Biochemist: The target is a bifunctional deaminase-reductase domain protein from Salinispora.

Target sequence: MGRVVLDMTVSVNGCIAGPNGEPEWLHEWFFAPSPESQAIVEEQQRSIGAMVMGRRTYDQGASQDGFLDNPFPVEHFVVSHSTPEQVAKGDTVFHFVPDVAEAVRRAQVAAGEREVTIGGGAQIAQQCLAAGLVDEIRLAVRPMVINDGIQLFDATALRLENIGVISTPQATHLRFQILH

Starting minibinder: MADIQIKLGYLLTIDFSDPDYVADMMQLVLENIDLDPKFVEDAMKELEEIVKIKDKDEKKKELRALIKKVLKKVRQ

Modelled complex:
């Protein structure tokens, strides 16, 4: 079952960060959600069964001991050319896998009926989209335009079906099924 | 509450390169947290002092310590 979900907060013009990685208040809606957004946050909390991320994202979290208190104690699959033995950080097990498709496949097995969430930045998201590994895109579209920001989407052509829209004061939440 | 634990844990697992952004998000969490008001007031004061720290690495360290303290309280 394990649907593969790309879940990102973006500006109106598709950016996930400012030009130097600046967060630009994109995440306000998540940390202080309006009542309308609260159900979306709670669904996100319940739905994650496994995580896929890039090696850089793993290294950043590991170097700061952040994963010791990870709120998602599910298996994490790190896409990396270097594949050390799996490691545990607190209650979270990390597996290192050299191939993005294999990482997603293993994450789906680990997730069972729950979702596989693509974590990390634009690069891992773009790799998963280009490889046709994503089933659903979820966007929290913030009412802002980020000049010269880091774009979520690259040149990969995608056909999408709108399967849900929830408008809130803080963000317009969009759900798209990817048509393969 | 599980929702607050997730928000606090997210702040600890995501390395925003700007500690002032993490502090801003922490302030939003504290403004909406349902804990003992005196504890929250003390945490807010501590955050205010942390924001004044000039050294970026020291600010990150103190901020993480505060987030962990609040997370521990939530888990009680």
């Amino acid at each position: 079952m394990g649907r593969v979900v790309l879940d990102m907060t973006v500006s109106v013009n598709g950016c996930i960060a400012g030009p130097n990685g600046e967060p630009e208040w994109l995440h306000e809606w998540f940390f202080a959600p309006s009542p309308e957004s609260q159900a979306i946050v709670e669904e996100q909390q319940r739905s994650i069964g496994a995580m896929v991320m890039g090696r850089r994202t793993y290294d950043q979290g590991a170097s700061q001991d952040g994963f010791l208190d990870n709120p998602f104690p599910v298996e994490h699959f790190v896409v990396s050319h270097s594949t050390p033995e799996q490691v545990a950080k607190g209650d979270t097990v990390f597996h290192f896998v050299p191939d993005v498709a294999e990482a997603v496949r293993r994450a789906q097995v680990a997730a069972g009926e729950r979702e596989v969430t693509i974590g990390g930045g634009a690069q891992i998201a773009q790799q998963c989209l280009a490889a046709g590994l994503v089933d659903e895109i979820r966007l929290a579209v913030r009412p802002m335009v980020i000049n010269d920001g880091i774009q979520l989407f690259d040149a990969t052509a995608l056909r999408l079906e709108n399967i849900g829209v929830i408008s809130t004061p803080q963000a317009t939440h969009l759900r798209f099924q990817i048509l393969h | 509450m599980a929702d607050i634990q997730i928000k606090l844990g997210y702040l600890l697992t995501i390395d925003f390169s700007d500690p002032d952004y993490v502090a801003d998000m922490m302030q939003l969490v504290l403004e909406n947290i349902d804990l003992d008001p005196k504890f929250v007031e003390d945490a807010m004061k501590e955050l205010e002092e942390i924001v004044k720290i000039k050294d970026k690495d020291e600010k990150k360290k103190e901020l993480r310590a505060l987030i962990k303290k609040v997370l521990k309280k939530v888990r009680q």

Structural biologist: Every structure and every gain or loss in binding here is a computed prediction, untested by experiment.

Biochemist: The first variant changes the binder's D to Q at position 24, in helix 2, where the aspartate rests against the target's W25. What happens?

Structural biologist: Predicted binding is about the same, so the starting design remains the running best. Glutamine also rests against W25, suggesting that this contact does not need a negative charge.

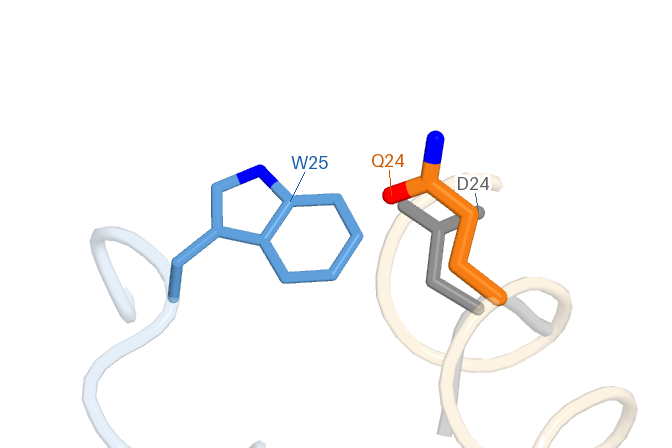
D to Q at position 24 beside the target's W25, with the old side chain gray, the new one orange and the target blue. Here and below, any dashes link polar atoms that lie close in one sampled model; the text follows the consensus of the predictions, so the two can differ.

Biochemist: What about L to W at position 11 and L to N at 12, in helix 1, with F to L at loop position 16? The originals touch the target's F31, D69 and H27, respectively.

Structural biologist: That variant underperforms the running best in silico. It has no reliable placement on the target, so contacts cannot tell us which substitution is responsible.

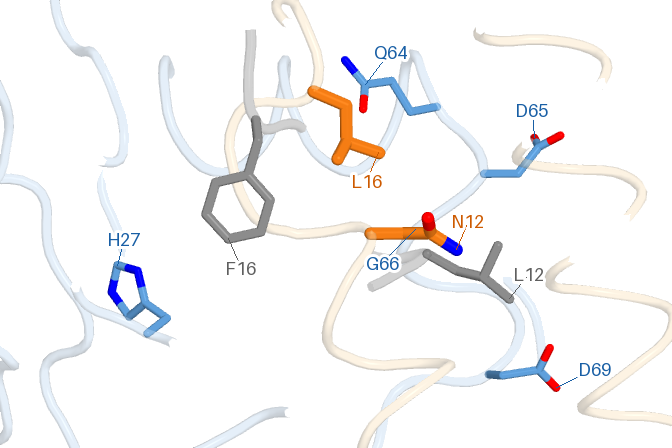
L to N at position 12 and F to L at 16, near the target's H27, Q64, G66 and D69.

Biochemist: Suppose L to N at position 12 comes with D to W at 24, replacing the side chains that meet the target's D69 and W25.

Structural biologist: The pair is predicted to bind worse, and its bound arrangement is uncertain. Asparagine may weaken the helix, or tryptophan may be too bulky beside W25.

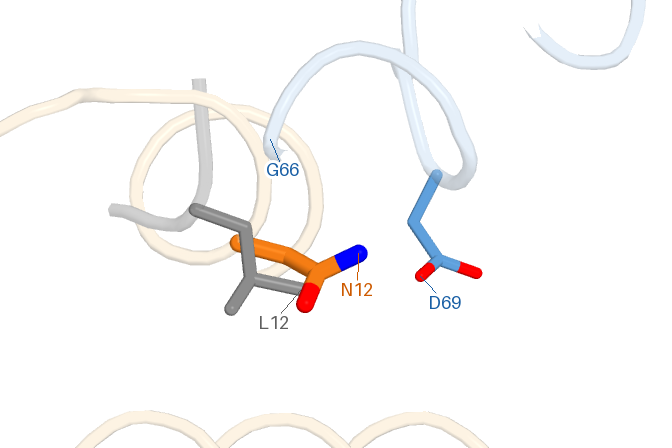
L to N at position 12, overlaid on the earlier design's pose, with the target's G66 and D69.

Biochemist: The binder's K7, in helix 1, lies against the target's F30, F31 and P33, while its loop residue D15 meets the target's Q60. How do K to W at position 7 and D to Y at 15 fare?

Structural biologist: They underperform in silico, leaving no dependable contacts to inspect. Either large ring could be hard to accommodate, but that is conjecture.

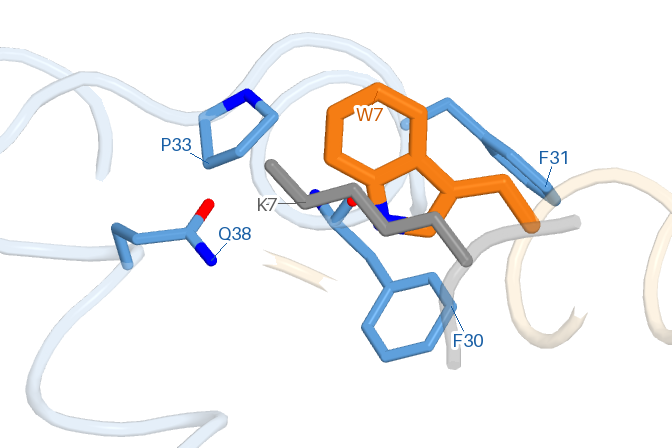
K to W at position 7, with the target's F30, F31, P33 and Q38.

Biochemist: Next are A to T at position 2, a loop site without lasting target contact, and L to I at 28, where helix 2 touches the target's E28 and A32.

Structural biologist: Binding is predicted to be worse, and the docking is unclear. Isoleucine branches closer to the backbone than leucine and might suit the helix less, though the threonine could also matter.

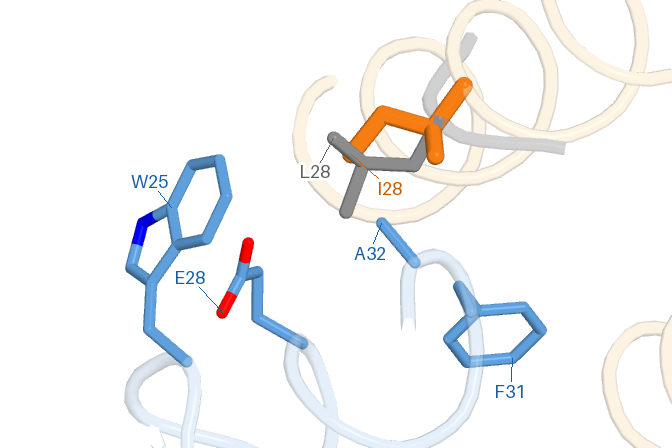
L to I at position 28, with the target's W25, E28, F31 and A32.

Biochemist: And K to I at position 7 with N to Y at 32? The lysine lies along the target's F30, F31 and P33, and the asparagine, in helix 2, only grazes the target's A32.

Structural biologist: This variant underperforms the running best in silico. With no trustworthy model of the complex, the cause stays open.

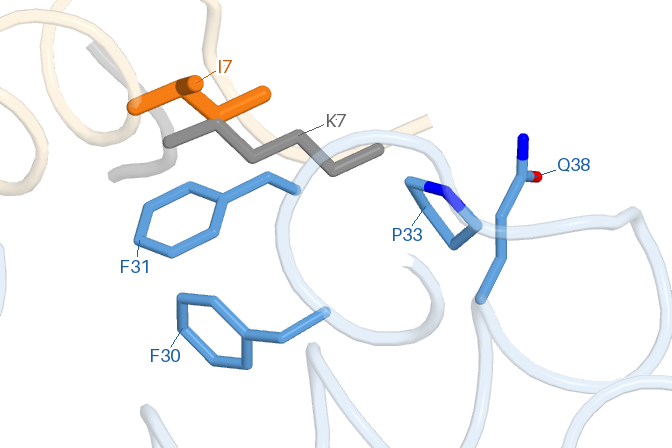
K to I at position 7, with the target's F30, F31, P33 and Q38.

Biochemist: Another variant replaces that lysine, K to Q at position 7, along with T to I at 13, where helix 1 meets the target's G66 and F67.

Structural biologist: It outperforms the starting design in silico and becomes the running best. The binder's Q7 hydrogen-bonds to the backbone of the target's F30 and leans on F31. Its I13 keeps the threonine's partners, while its D3 loses a hydrogen bond to the target's Q38. Glutamine's amide may anchor the helix, and isoleucine may suit the nonpolar ring of F67, but their contributions cannot be separated.

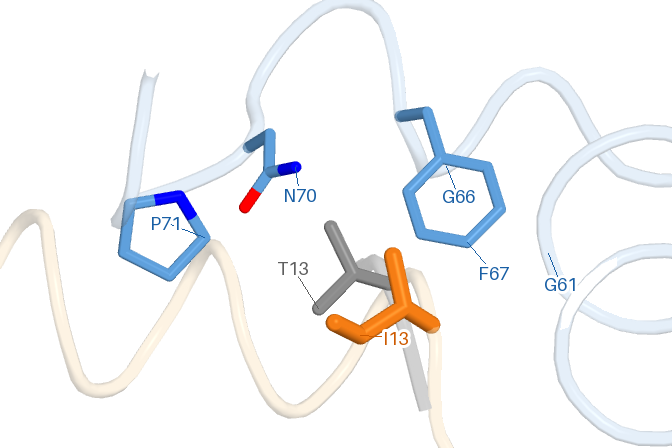
T to I at position 13, with the target's G66, F67 and N70.

Biochemist: On that background, take I to V at position 6, F to N at 16 and L to Q at 28. The isoleucine, in helix 1, contacts the target's F30, V41, Q45 and P71, and the leucine its E28, F31 and A32. The phenylalanine now has no regular partner.

Structural biologist: Predicted binding is far worse, with no convincing placement. Trimming one hydrophobic contact and making another polar plausibly costs buried nonpolar surface.

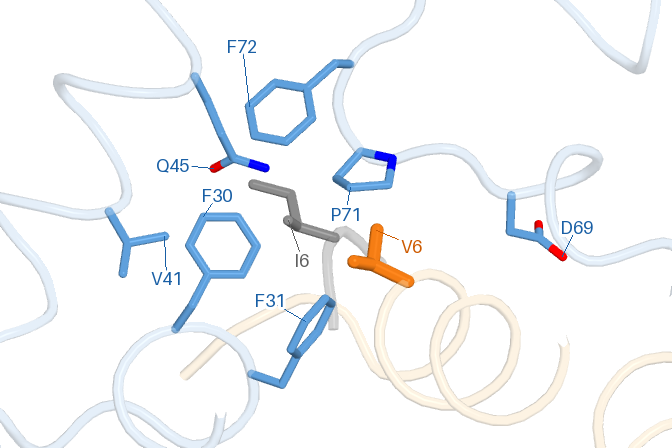
I to V at position 6, with the target's F30, V41, Q45 and P71.

Biochemist: What if that isoleucine changes from I to H at position 6, together with M to Y at 25? The methionine, in helix 2, sits against the target's W25, H27 and F31.

Structural biologist: The variant underperforms by a wide margin in silico, and its contacts are unresolved. Histidine may be too polar for its site, or rigid tyrosine may not fit where flexible methionine does.

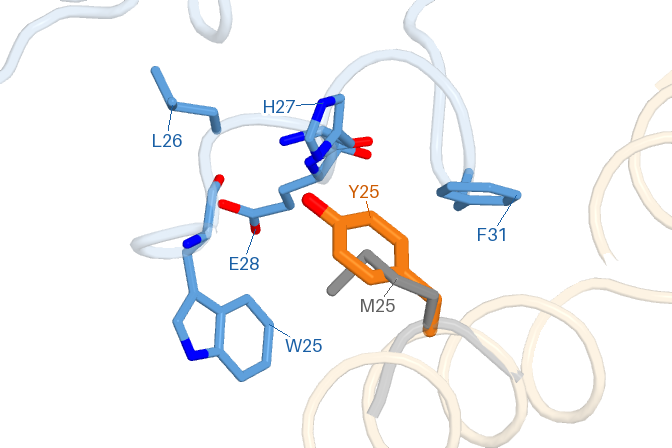
M to Y at position 25, overlaid on the earlier design's pose, with the target's W25, H27 and F31.

Biochemist: How about L to K at position 11 alone? That leucine touches the target's F31.

Structural biologist: It is predicted to bind far worse. The binder finds no clear seat on the target, probably because a charged side chain is a poor replacement for leucine in covering the F31 ring.

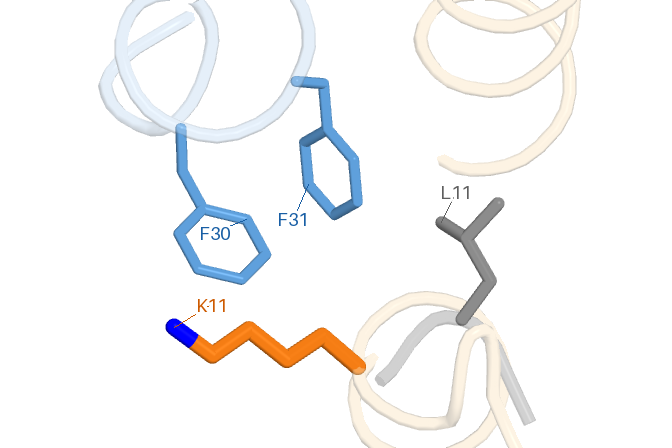
L to K at position 11, overlaid on the earlier design's pose, with the target's F30 and F31.

Biochemist: Now D to E at position 15, beside the target's Q60, and Y to F at 21. This helix 2 tyrosine contacts the target's P23, W25 and H27, hydrogen-bonding to both the backbone and side chain of H27.

Structural biologist: Together they underperform heavily in silico, without a reliable bound structure. Removing the tyrosine's hydrogen-bonding hydroxyl is a plausible cause, although the longer glutamate cannot be excluded.

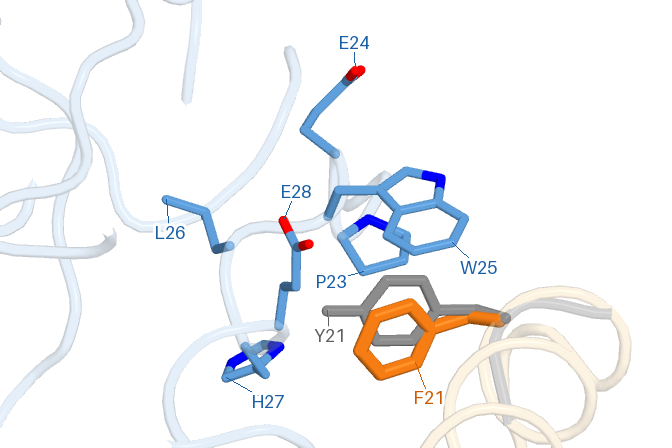
Y to F at position 21, overlaid on the earlier design's pose, with the target's P23, W25 and H27.

Biochemist: Consider Y to W at position 10, in helix 1, with L to F at both 11 and 28. All three originals touch the target's F31. The tyrosine also reaches its F30 and F72, and the leucine at 28 its E28 and A32.

Structural biologist: The prediction is far worse binding, with the docking uncertain. Enlarging several side chains around the same target ring may overcrowd it.

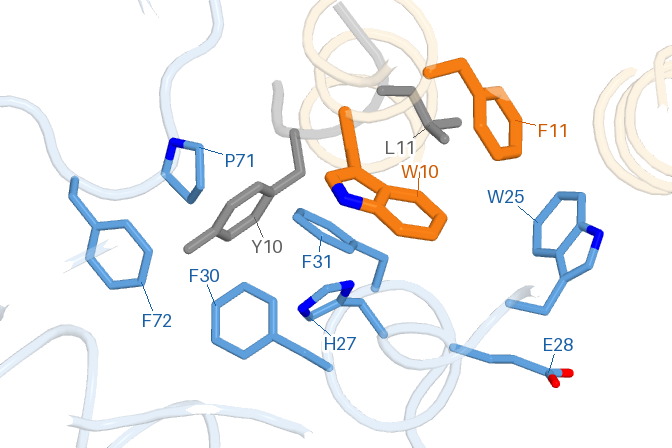
Y to W at position 10 and L to F at 11, with the target's F30, F31 and F72.

Biochemist: What does N to R at position 32 do, where the asparagine just brushes the target's A32?

Structural biologist: It is predicted to bind better and joins the running best. Arginine makes fuller contact with the target's A32, probably because its long carbon stem reaches surface that asparagine hardly can.

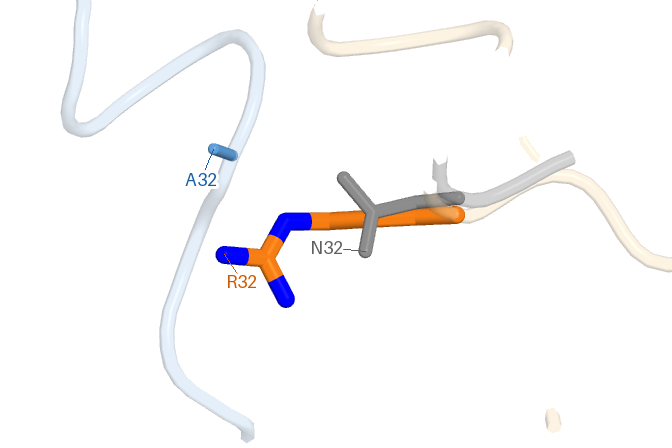
N to R at position 32, with the target's A32.

Biochemist: Then comes I to H at position 13, where isoleucine rests on the target's G66 and F67.

Structural biologist: This variant greatly underperforms the running best in silico and cannot be placed with confidence. Threonine and isoleucine both fit here, so the site seems to prefer a compact, branched side chain to a polar ring.

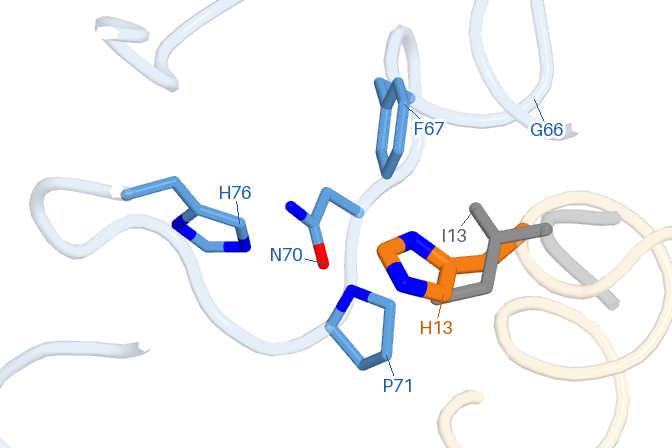
I to H at position 13, with the target's G66, F67, N70 and P71.

Biochemist: What about F to W at position 16 and M to I at 44, in helix 3? Neither original holds a consistent target contact in the running best.

Structural biologist: The pair outperforms it in silico, and both carry forward. The binder's W16 reaches the target's Q64, while its I44 has no stable partner. The larger ring may explain the gain, though it is not tested alone. Meanwhile, the target's H27 loses its hydrogen bonds with the binder's Y21 and its contact with the binder's M25.

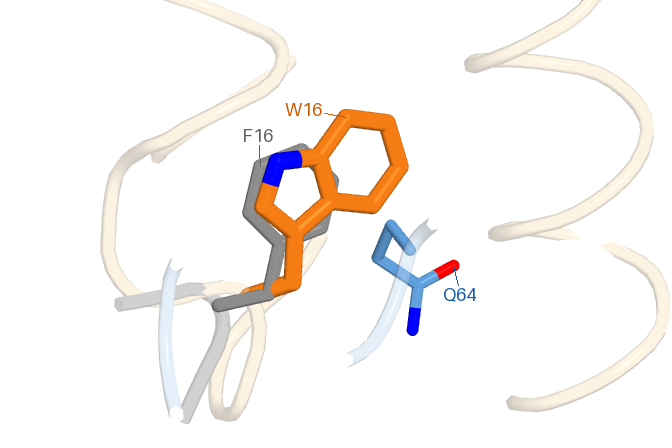
F to W at position 16, with the target's Q64.

Biochemist: And K to F at position 56, a helix 4 site with no persistent target contact?

Structural biologist: Predicted binding is essentially unchanged, so lysine stays. The phenylalanine does not engage the target either, which probably explains the tie, despite a new contact between the binder's I13 and the target's G61.

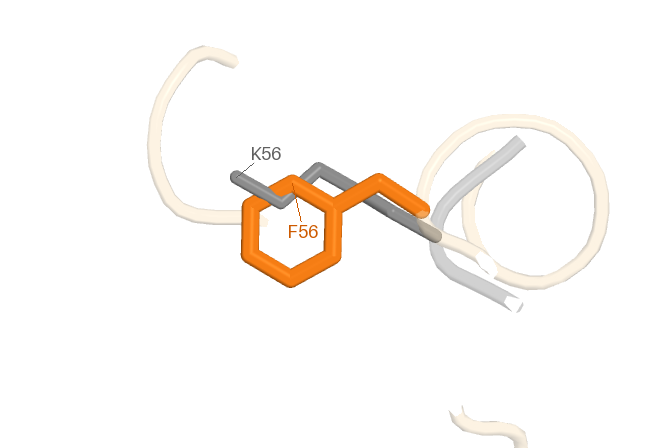
K to F at position 56, with no target residue near enough to show.

Biochemist: How does L to N at position 12 fare by itself? The leucine now lies against the target's G66 and D69.

Structural biologist: It is predicted to bind far worse. Asparagine keeps G66 and makes a backbone hydrogen bond to the target's Q64, but loses D69. The binder's I6 also loses the target's P71 and F72, although its Y10, Y21 and R32 gain contacts with the target's F72, H27 and P33, respectively. Leucine may help seat helix 1, and its loss could also have hurt the earlier variants carrying this substitution.

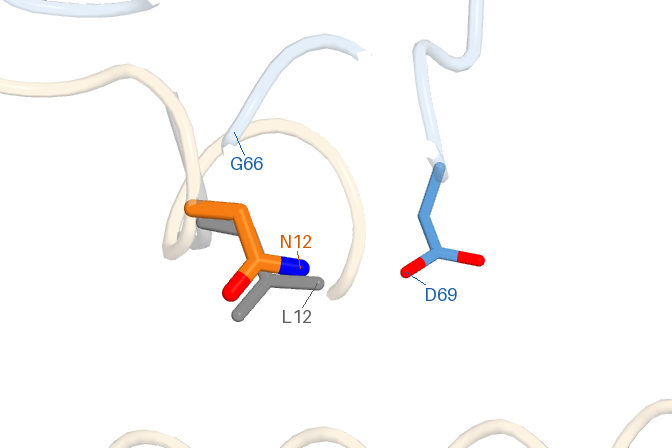
L to N at position 12, with the target's G66 and D69.

Biochemist: Take D to S at position 3, D to Y at 18 and Q to R at 27. The binder's D3, in a loop, sits against the target's similarly charged E42. Its D18, also in a loop, and Q27, in helix 2, lack regular target partners.

Structural biologist: This variant outperforms the running best in silico and replaces it. Serine makes backbone hydrogen bonds to the target's Q38 and E42. Tyrosine hydrogen-bonds to the backbone of the target's N20 and lies along G21, E22 and P23, while arginine finds no lasting partner. The binder's Y21 regains its hydrogen bonds to the target's H27, and its D15 gains one to the target's Q60. Both reduced repulsion and the added surface plausibly help, but neither is isolated.

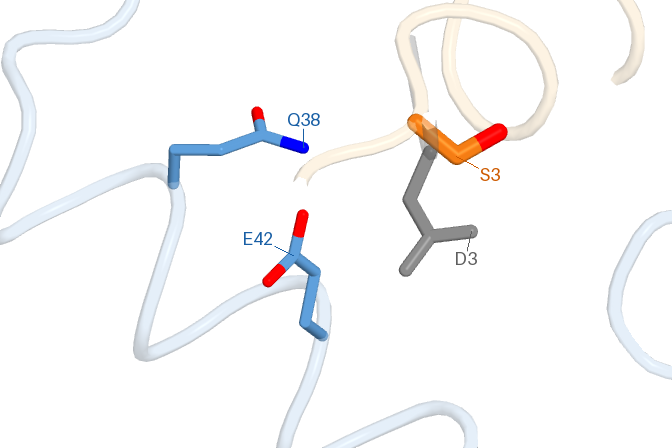
D to S at position 3, with the target's Q38 and E42.

Biochemist: Which design is best overall?

Structural biologist: That one, which is predicted to bind far better than the start and has a confidently modelled interface. It carries the new residues S3, Q7, I13, W16, Y18, R27, R32 and I44.

Final sequence: MASIQIQLGYLLIIDWSYPDYVADMMRLVLERIDLDPKFVEDAIKELEEIVKIKDKDEKKKELRALIKKVLKKVRQ

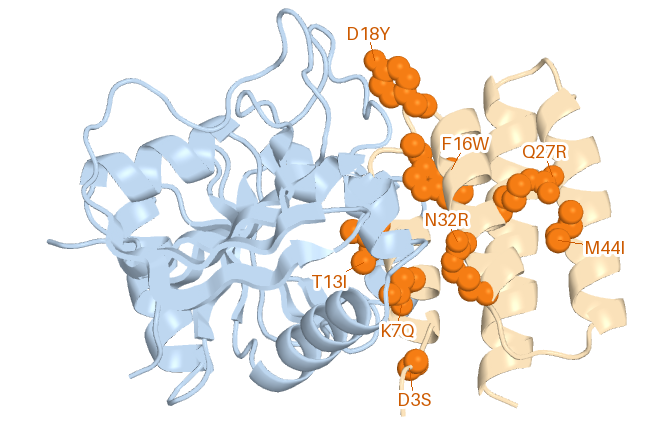
The whole final complex, with the target pale blue, the binder pale orange and side chains that differ from the start as orange spheres.

Biochemist: So what does this target want from a binder?

Structural biologist: The predictions favor a closely fitted hydrophobic face. The binder's I6 and Y10 cover the target's P71 and F72, and its L11, M25 and L28 surround the target's F31. Single substitutions give the clearest support for leucine at 11 and 12, a compact branched residue at 13 beside the target's F67, and a long side chain such as arginine at 32.

Around that face, they favor hydrogen bonding and aromatic reach: a small neutral residue at 3, glutamine at 7, tryptophan at 16, and tyrosines at 18 and 21 along the target's stretch from N20 to H27. These preferences come from combined substitutions and are less certain. The binder's K68 and R75 also form modelled salt bridges with the target's D69, though neither is varied.

The predictions argue against negative charge beside the target's E42, lysine at binder position 11, asparagine at 12, histidine at 13 and, more tentatively, extra bulk around the target's F31.